User: How does this antibody Fv sit on its target, the chloroplast acetyltransferase GNAT10 from Arabidopsis thaliana?

Target: CASTESLTSLTQNNAAEIELKYLVSQHGWDVRRLNRDDEDEIRRVSLVQAEAFHIPLALFDDFFFMFFQAEVLSALLYKLKNSPPDRYACLVAEQTSETETLSSSSVVGVVDVTAQTESSVLRYFPGVEEYLYVSGLAVSKSQRRKKMASTLLKACDVLCYLWGFKLLALRAYEDDAAARNLYSNAGYSVVETDPLWTSTWIGRKRRVLMSKRFS

Starting design: VH: EVQLVESGGGLVQPGGSLRLSCAASGFTFSWYYIHWVRQAPGKGLEWVAYIDPDSGYTYYADSVKGRFTISADTSKNTAYLQMNSLRAEDTAVYYCAREWQLPEAFDIWGQGTLVTVSS VL: DIQMTQSPSSLSASVGDRVTITCRASQTIGTWLNWYQQKPGKAPKLLIHTASSLQSGVPSRFSGSRSGTDFTLTISSLQPEDFATYYCQQSYMTPMTFGQGTKVEIK

This is the structural model for those sequences.
Amino acid sequence: CASTESLTSLTQNNAAEIELKYLVSQHGWDVRRLNRDDEDEIRRVSLVQAEAFHIPLALFDDFFFMFFQAEVLSALLYKLKNSPPDRYACLVAEQTSETETLSSSSVVGVVDVTAQTESSVLRYFPGVEEYLYVSGLAVSKSQRRKKMASTLLKACDVLCYLWGFKLLALRAYEDDAAARNLYSNAGYSVVETDPLWTSTWIGRKRRVLMSKRFS
Amino acid sequence: EVQLVESGGGLVQPGGSLRLSCAASGFTFSWYYIHWVRQAPGKGLEWVAYIDPDSGYTYYADSVKGRFTISADTSKNTAYLQMNSLRAEDTAVYYCAREWQLPEAFDIWGQGTLVTVSS
Amino acid sequence: DIQMTQSPSSLSASVGDRVTITCRASQTIGTWLNWYQQKPGKAPKLLIHTASSLQSGVPSRFSGSRSGTDFTLTISSLQPEDFATYYCQQSYMTPMTFGQGTKVEIK
Repeated sequence: CASTESLTSLTQNNAAEIELKYLVSQHGWDVRRLNRDDEDEIRRVSLVQAEAFHIPLALFDDFFFMFFQAEVLSALLYKLKNSPPDRYACLVAEQTSETETLSSSSVVGVVDVTAQTESSVLRYFPGVEEYLYVSGLAVSKSQRRKKMASTLLKACDVLCYLWGFKLLALRAYEDDAAARNLYSNAGYSVVETDPLWTSTWIGRKRRVLMSKRFS
Repeated sequence: EVQLVESGGGLVQPGGSLRLSCAASGFTFSWYYIHWVRQAPGKGLEWVAYIDPDSGYTYYADSVKGRFTISADTSKNTAYLQMNSLRAEDTAVYYCAREWQLPEAFDIWGQGTLVTVSS
Repeated sequence: DIQMTQSPSSLSASVGDRVTITCRASQTIGTWLNWYQQKPGKAPKLLIHTASSLQSGVPSRFSGSRSGTDFTLTISSLQPEDFATYYCQQSYMTPMTFGQGTKVEIK
């Protein structure tokens, strides 16, 4: 019963909501904003992010992982401290529980949403002055892939609406067919692929810019 | 061939019980959510409940919560809808349908089975 | 619960006509809207998912669009097999809800 009424009343009352408890609750997943006053949760989120994006090394990997996690934590703390609450959010997914527990121990998925004005995106959208950028989508490897990513992406849609933005944007690697299909099935469309020469000349993988437009 | 086939419909008196079955074939049953959607005679579609056969997670419409129970047997590739305390307003054709993770749409439906609740 | 309001409830059209059916959501649902076709005595068939994406095997004369909370299904040139009832359905939040349907009849 809690899931059927929460979003409608909040969206009608305040487009820039920063206090919403759950943005989306579906399929056994609850998605909410990271609680920036909960130090344990912030550390847990940084661990989930670090585990998802860490590139393991054959030598001294434990040392590099601790350093990488410290960098991830530092970046997260910087964004939380220095961003207005209606221009940055770290969204966290946790398994729905009959007994509410501390969110830091149950967080298994994350995604960042940041208001941006980069000309590399805006040049494709005349009349749009800013957009929300989706990044850092990560799901704990120990969890099954049962609609967690889609629920996180739906929560991004909710923030886009609540904050009054009309455009969501993200980038995925061109050769990552699984990620591209995920975003396409969530309503994102390809806008531009990085120039061909960036992948062959400098050794860098090409990315595609994808977007989702709201009215 | 990908199929869903419902069975178990029939005539039942108010307050009675009935169990519907949804037999799946041609796809990996545990990968999909299974939904029940009903349609009263001459009326539109109404969502009833779903189950994730893999985890056992379920969710019900308020109109049936506490009276209906959805379950699944992955060894038989079959979902069930146990309907108790039936009322006249439960009279409908009951469809089962599958849903993939995305785009969250019902891409395959069964033929439906009629449940009539009448004294 | 999110209410989905379809209009018209029925319409009459001739083969070759352009047909437009509208569905309005009671709140924002992003692009999480599907369209189904149902013929008498048959189960619904998915036509369009995610507001505008055509399901595999569905003819290109079907298209979907969105403007805010208003969604439109368009049949560009009606064919004899398109006489059916059409439903919209939101998949944004549970409980999933359907519009009341639009019956397309032969004029």

Model: The prediction cannot place it reliably. All structures and outcomes here are computed, and none is measured experimentally. H: and L: mark the binder's heavy and light chains, target residues have no prefix, and numbering runs sequentially along each chain.

User: What does L:Tyr92Leu do in CDR-L3?

Model: It is predicted to be harmful. An aromatic ring gives way to a smaller aliphatic side chain, but neither design docks clearly enough for contacts to explain the result. The start remains the running best.

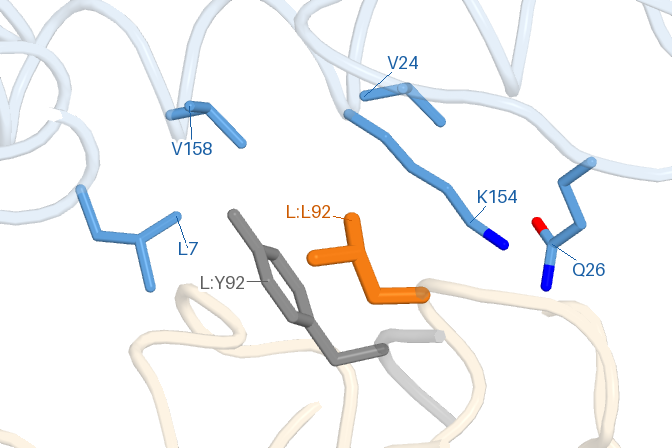
L:Tyr92Leu near target Gln26, Lys154 and Val158, with the old side chain gray, the new one orange and target residues blue. These views use one predicted model apiece and draw its polar contacts as dashes; only those that persist from model to model count as bonds in the text.

User: And H:Tyr59Asn in CDR-H2?

Model: This mutant probably comes out behind in the prediction and is dropped. Its placement is also uncertain, so the effect of trading the ring for a small amide goes unexplained.

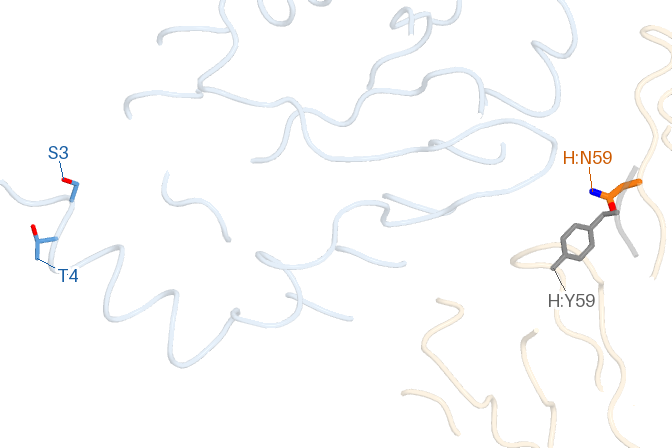
H:Tyr59Asn with target Ser3 and Thr4.

User: What about L:Tyr92Trp?

Model: It is predicted to boost binding greatly and becomes the running best. The Fv now has a defined pose, with the tryptophan lying against Lys154, Asp157, Val158 and Tyr161 and its backbone hydrogen-bonding to Gln26 and Lys154. The broad indole plausibly covers this helical surface better than tyrosine or leucine can.

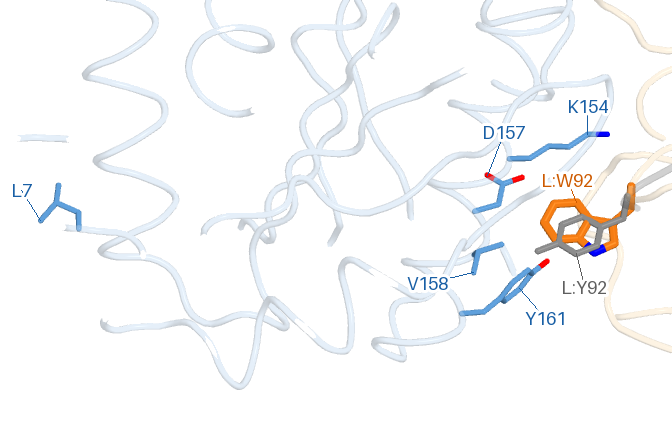
L:Tyr92Trp with target Lys154, Asp157, Val158 and Tyr161.

User: Suppose that design takes H:Leu102Gln, L:Gly30Thr and L:Trp92Gln together.

Model: The mutant comes out slightly behind in the prediction, in a different pose. In CDR-H3, H:Leu102 rests against Ser150, Leu182, Asn185 and Ala186, whereas glutamine only grazes Asn185. L:Gln92 leaves the helix to hydrogen-bond with the backbone of Leu23 and Ser25. In CDR-L1, threonine exchanges glycine's backbone bond to Tyr161 for packing on Val158 and Tyr161. These new contacts may offset some losses, but the running best stays.

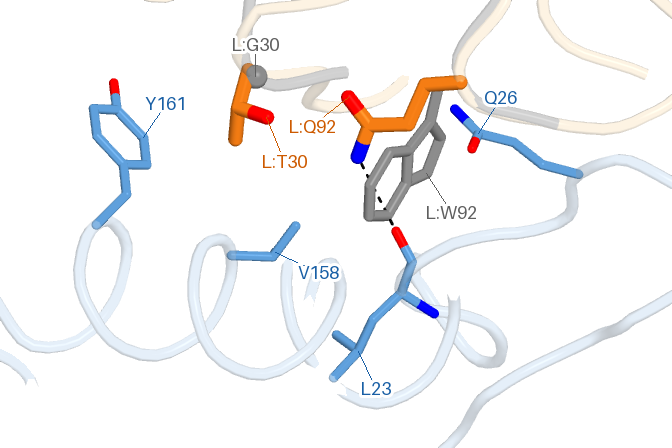
L:Trp92Gln and L:Gly30Thr with target Leu23, Gln26, Val158 and Tyr161, the old binder overlaid on the new pose.

User: How do H:Tyr57Asn and H:Glu104Gln fare?

Model: They are predicted to diminish binding sharply and are not kept. In the running best, H:Tyr57 covers the target loop at His27 and Gly28, while H:Glu104 forms salt bridges with Lys147 and Lys154. The mutant has no dependable pose, which could reflect losing the ring, the charge or both.

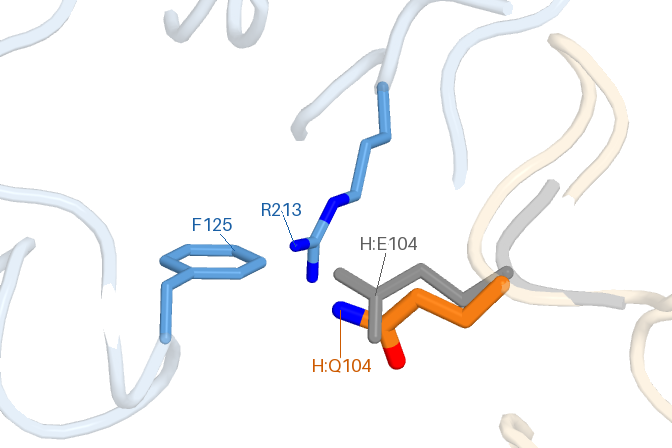
H:Glu104Gln with target Phe125 and Arg213, the old binder overlaid on the new pose.

User: What happens with H:Gln101Pro, L:Gly30Ser and L:Thr50Ala?

Model: This mutant comes out far ahead in the prediction, and all three mutations carry forward. Proline gives up glutamine's hydrogen bond to the Arg144 backbone but stays against Lys146 and Lys147, and may stiffen CDR-H3. Serine, which adds a hydroxyl, bonds to Asp157 and Lys212 where glycine bonded to Tyr161. In CDR-L2, threonine's packing on Gly187 becomes alanine's light touch on Ser184, Asn185 and Gly187.

Nearby, L:Thr31 gains a hydrogen bond to the Ala186 backbone, L:His49 gains one to Asn185, and L:Trp32 meets Ser150. No single mutation can take the credit.

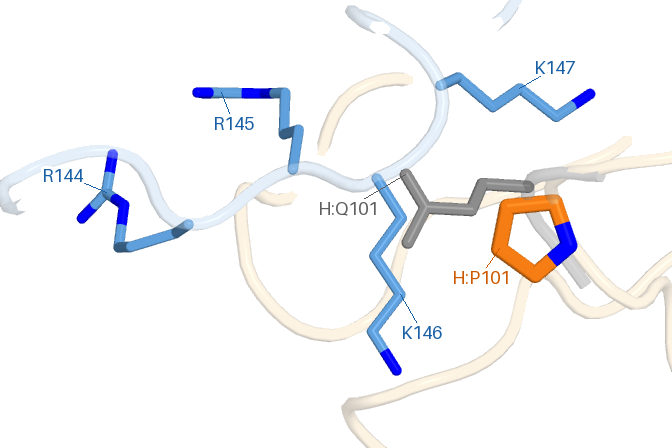
H:Gln101Pro with target Arg144, Arg145, Lys146 and Lys147.

User: And H:Asp54Lys with L:Ala50Thr?

Model: The pair is predicted to be very harmful, leaving no clear pose, and is discarded. H:Asp54 only brushes Arg144, but lysine would bring positive charge toward an already basic stretch. Restoring threonine might also crowd the surface around Gly187. The two effects cannot be separated.

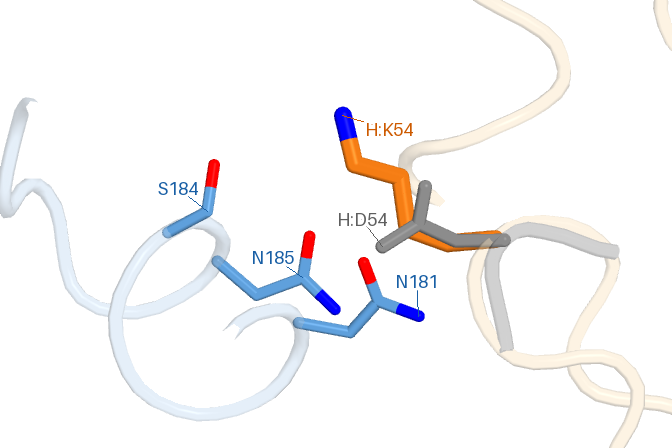
H:Asp54Lys with target Asn181, Ser184 and Asn185, the old binder overlaid on the new pose.

User: What of H:Tyr33Gln in CDR-H1 and L:His49Glu in the framework?

Model: They come out far behind in the prediction, so the running best stands. Glutamine keeps tyrosine's contact with Lys147 and adds a bond to the Arg145 backbone, while H:Asp54 gains a salt bridge to Lys146. However, glutamate loses histidine's hydrogen bond to Asn185, and H:Leu102 stops packing there too. Loosening around Asn185 may outweigh the gains.

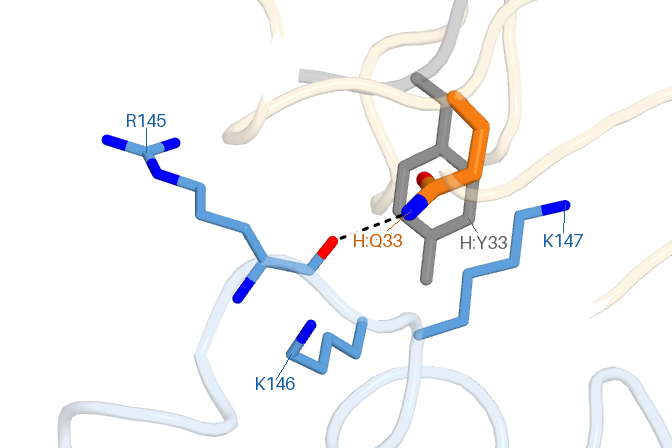
H:Tyr33Gln with target Arg145, Lys146 and Lys147.

User: How about H:Ser55Asp plus L:Trp32Val?

Model: Together they are predicted to diminish binding greatly, and neither is kept. H:Ser55 has no consistent target contact, whereas L:Trp32 lies against Ser150, Lys154 and Ala186 and hydrogen-bonds to Asp157. The mutant cannot be placed reliably. Losing the indole seems the likelier cause, though it is not tested alone.

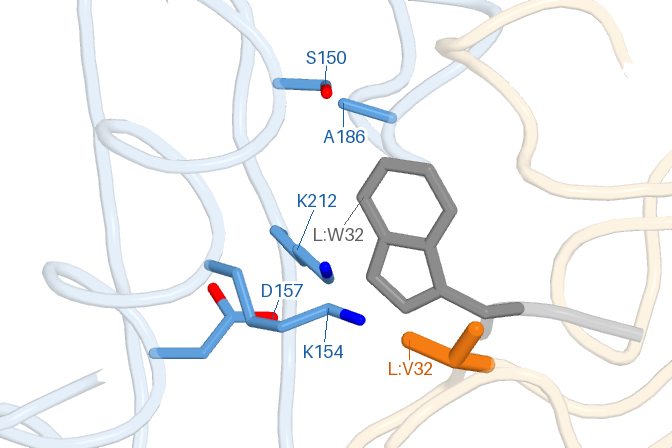
L:Trp32Val with target Ser150, Lys154, Asp157 and Ala186.

User: What does L:Ser91Asp do by itself?

Model: It is predicted to be severely harmful and is set aside. This CDR-L3 serine bonds to Lys154 through its backbone, and with aspartate the pose becomes uncertain. An acid near lysine might look attractive, but a larger, charged side chain may not fit here.

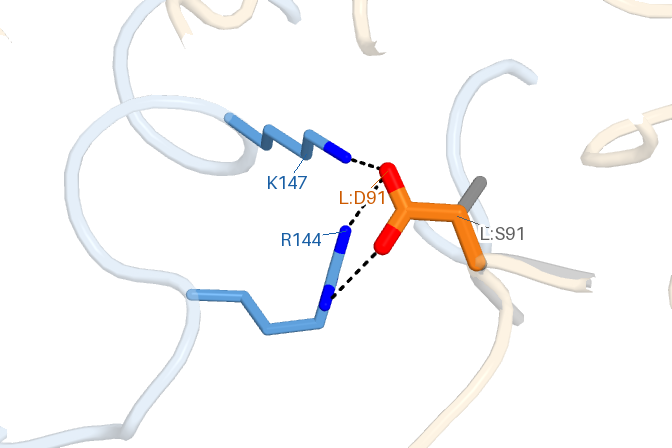
L:Ser91Asp with target Arg144 and Lys147, the old binder overlaid on the new pose.

User: And L:His49Tyr with L:Met96Tyr?

Model: They are predicted to be slightly helpful, giving a new running best. L:Tyr49 still lies against Asn185, without histidine's hydrogen bond. In CDR-L3, methionine scarcely reaches Lys147, while L:Tyr96 hydrogen-bonds to it and packs against His27. Elsewhere, H:Trp31 and H:Pro101 meet Arg145, and H:Asp54 forms a salt bridge with Lys146. The small gain belongs to the pair.

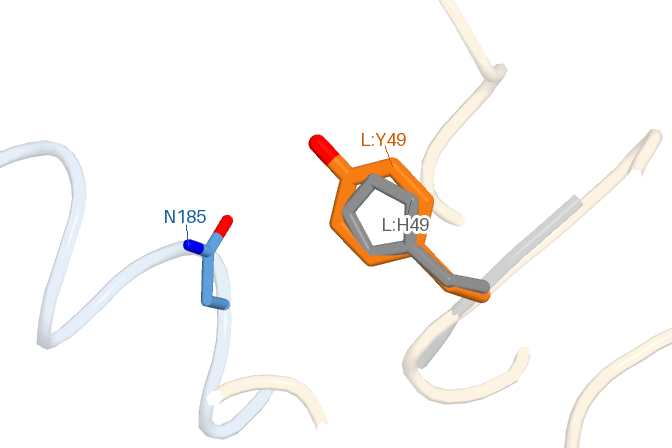
L:His49Tyr with target Asn185.

User: What follows from H:Pro103Thr and L:Ser91Glu?

Model: The mutant falls far behind in the prediction and is dropped. In the running best, the proline rests on Asn185 and the serine's backbone bonds to Lys154, but the mutant has no settled pose. This echoes the aspartate at L:91, although a looser CDR-H3 could contribute.

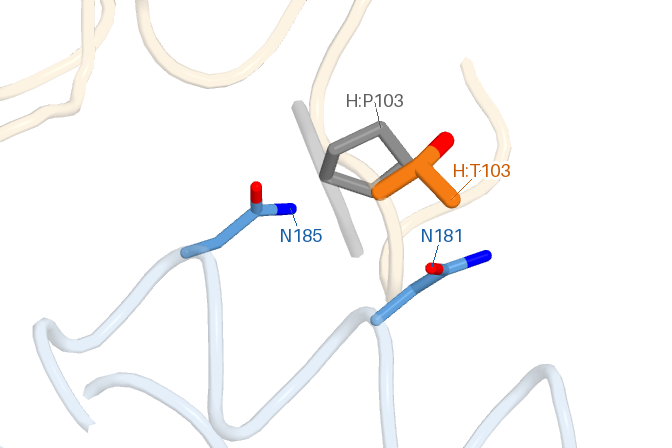
H:Pro103Thr with target Asn181 and Asn185, the old binder overlaid on the new pose.

User: What about H:Tyr57His, H:Glu99Gln and H:Glu104Leu?

Model: They are predicted to diminish binding steeply, and none carries forward. Both glutamates form salt bridges with Lys147, and H:Glu104 also pairs with Lys154. Removing those charges may explain why no reliable pose remains, but replacing the tyrosine over His27 and Gly28 could matter too.

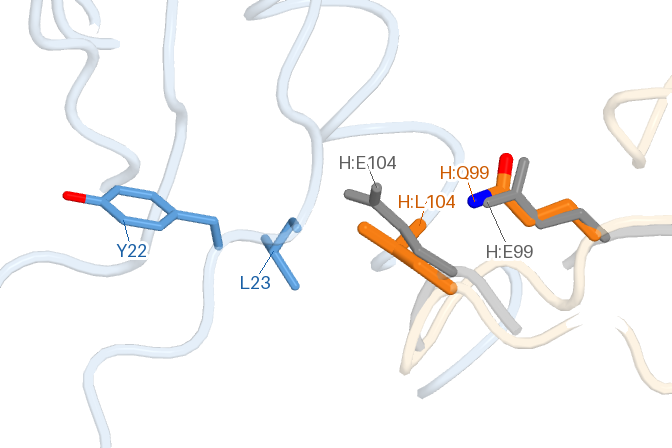
H:Glu104Leu and H:Glu99Gln with target Tyr22 and Leu23, the old binder overlaid on the new pose.

User: And H:Glu104Trp alone?

Model: It is predicted to be very harmful, so glutamate stays. Tryptophan lies against His27, Ser150 and Lys154, but forfeits the salt bridges and the hydrogen bonds to His27 and Ser150. The pose shifts: H:Tyr33 gains contact with His27, while H:Tyr50 loses its bond there and H:Asp54 its bridge to Lys146. Bulk apparently cannot replace charge between these lysines.

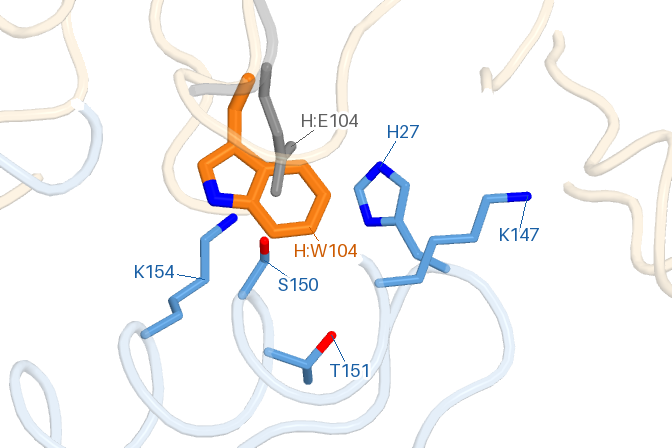
H:Glu104Trp with target His27, Lys147, Ser150 and Lys154.

User: Which design is best overall, and what does this target want?

Model: The best combines H:Gln101Pro, L:Gly30Ser, L:His49Tyr, L:Thr50Ala, L:Tyr92Trp and L:Met96Tyr. It comes out far ahead of the start in the prediction, with a confidently modelled interface.

Best design: VH: EVQLVESGGGLVQPGGSLRLSCAASGFTFSWYYIHWVRQAPGKGLEWVAYIDPDSGYTYYADSVKGRFTISADTSKNTAYLQMNSLRAEDTAVYYCAREWPLPEAFDIWGQGTLVTVSS VL: DIQMTQSPSSLSASVGDRVTITCRASQTISTWLNWYQQKPGKAPKLLIYAASSLQSGVPSRFSGSRSGTDFTLTISSLQPEDFATYYCQQSWMTPYTFGQGTKVEIK

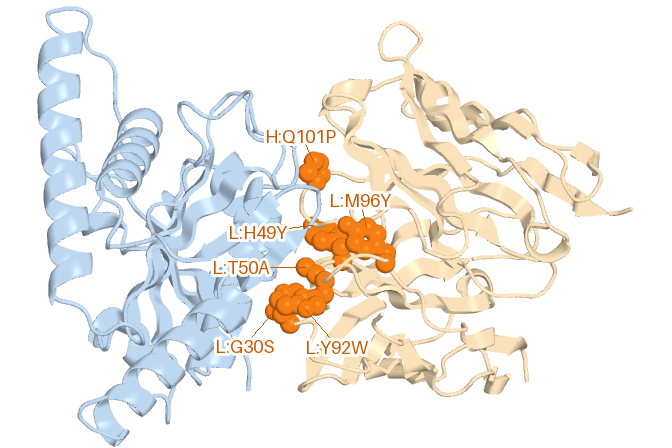
The final complex, with the target pale blue, the binder pale orange and side chains that differ from the start as orange spheres.

The predictions favor acidic side chains facing Lys146, Lys147 and Lys154, most clearly H:Glu104, supported by H:Glu99 and H:Asp54. They favor tryptophans at L:92 and probably L:32 against the helix around Lys154 and Asp157. H:Leu102, H:Pro103 and L:Tyr49 cover Asn185, while tyrosines at H:50, H:57 and L:96 surround His27. Proline at H:101, serine at L:30 and alanine at L:50 are favored as a set.

They argue against replacing the acid at H:104 or putting one at L:91. Less certainly, because those mutations come in pairs, they also disfavor lysine at H:54, glutamate at L:49 and a small side chain at L:32.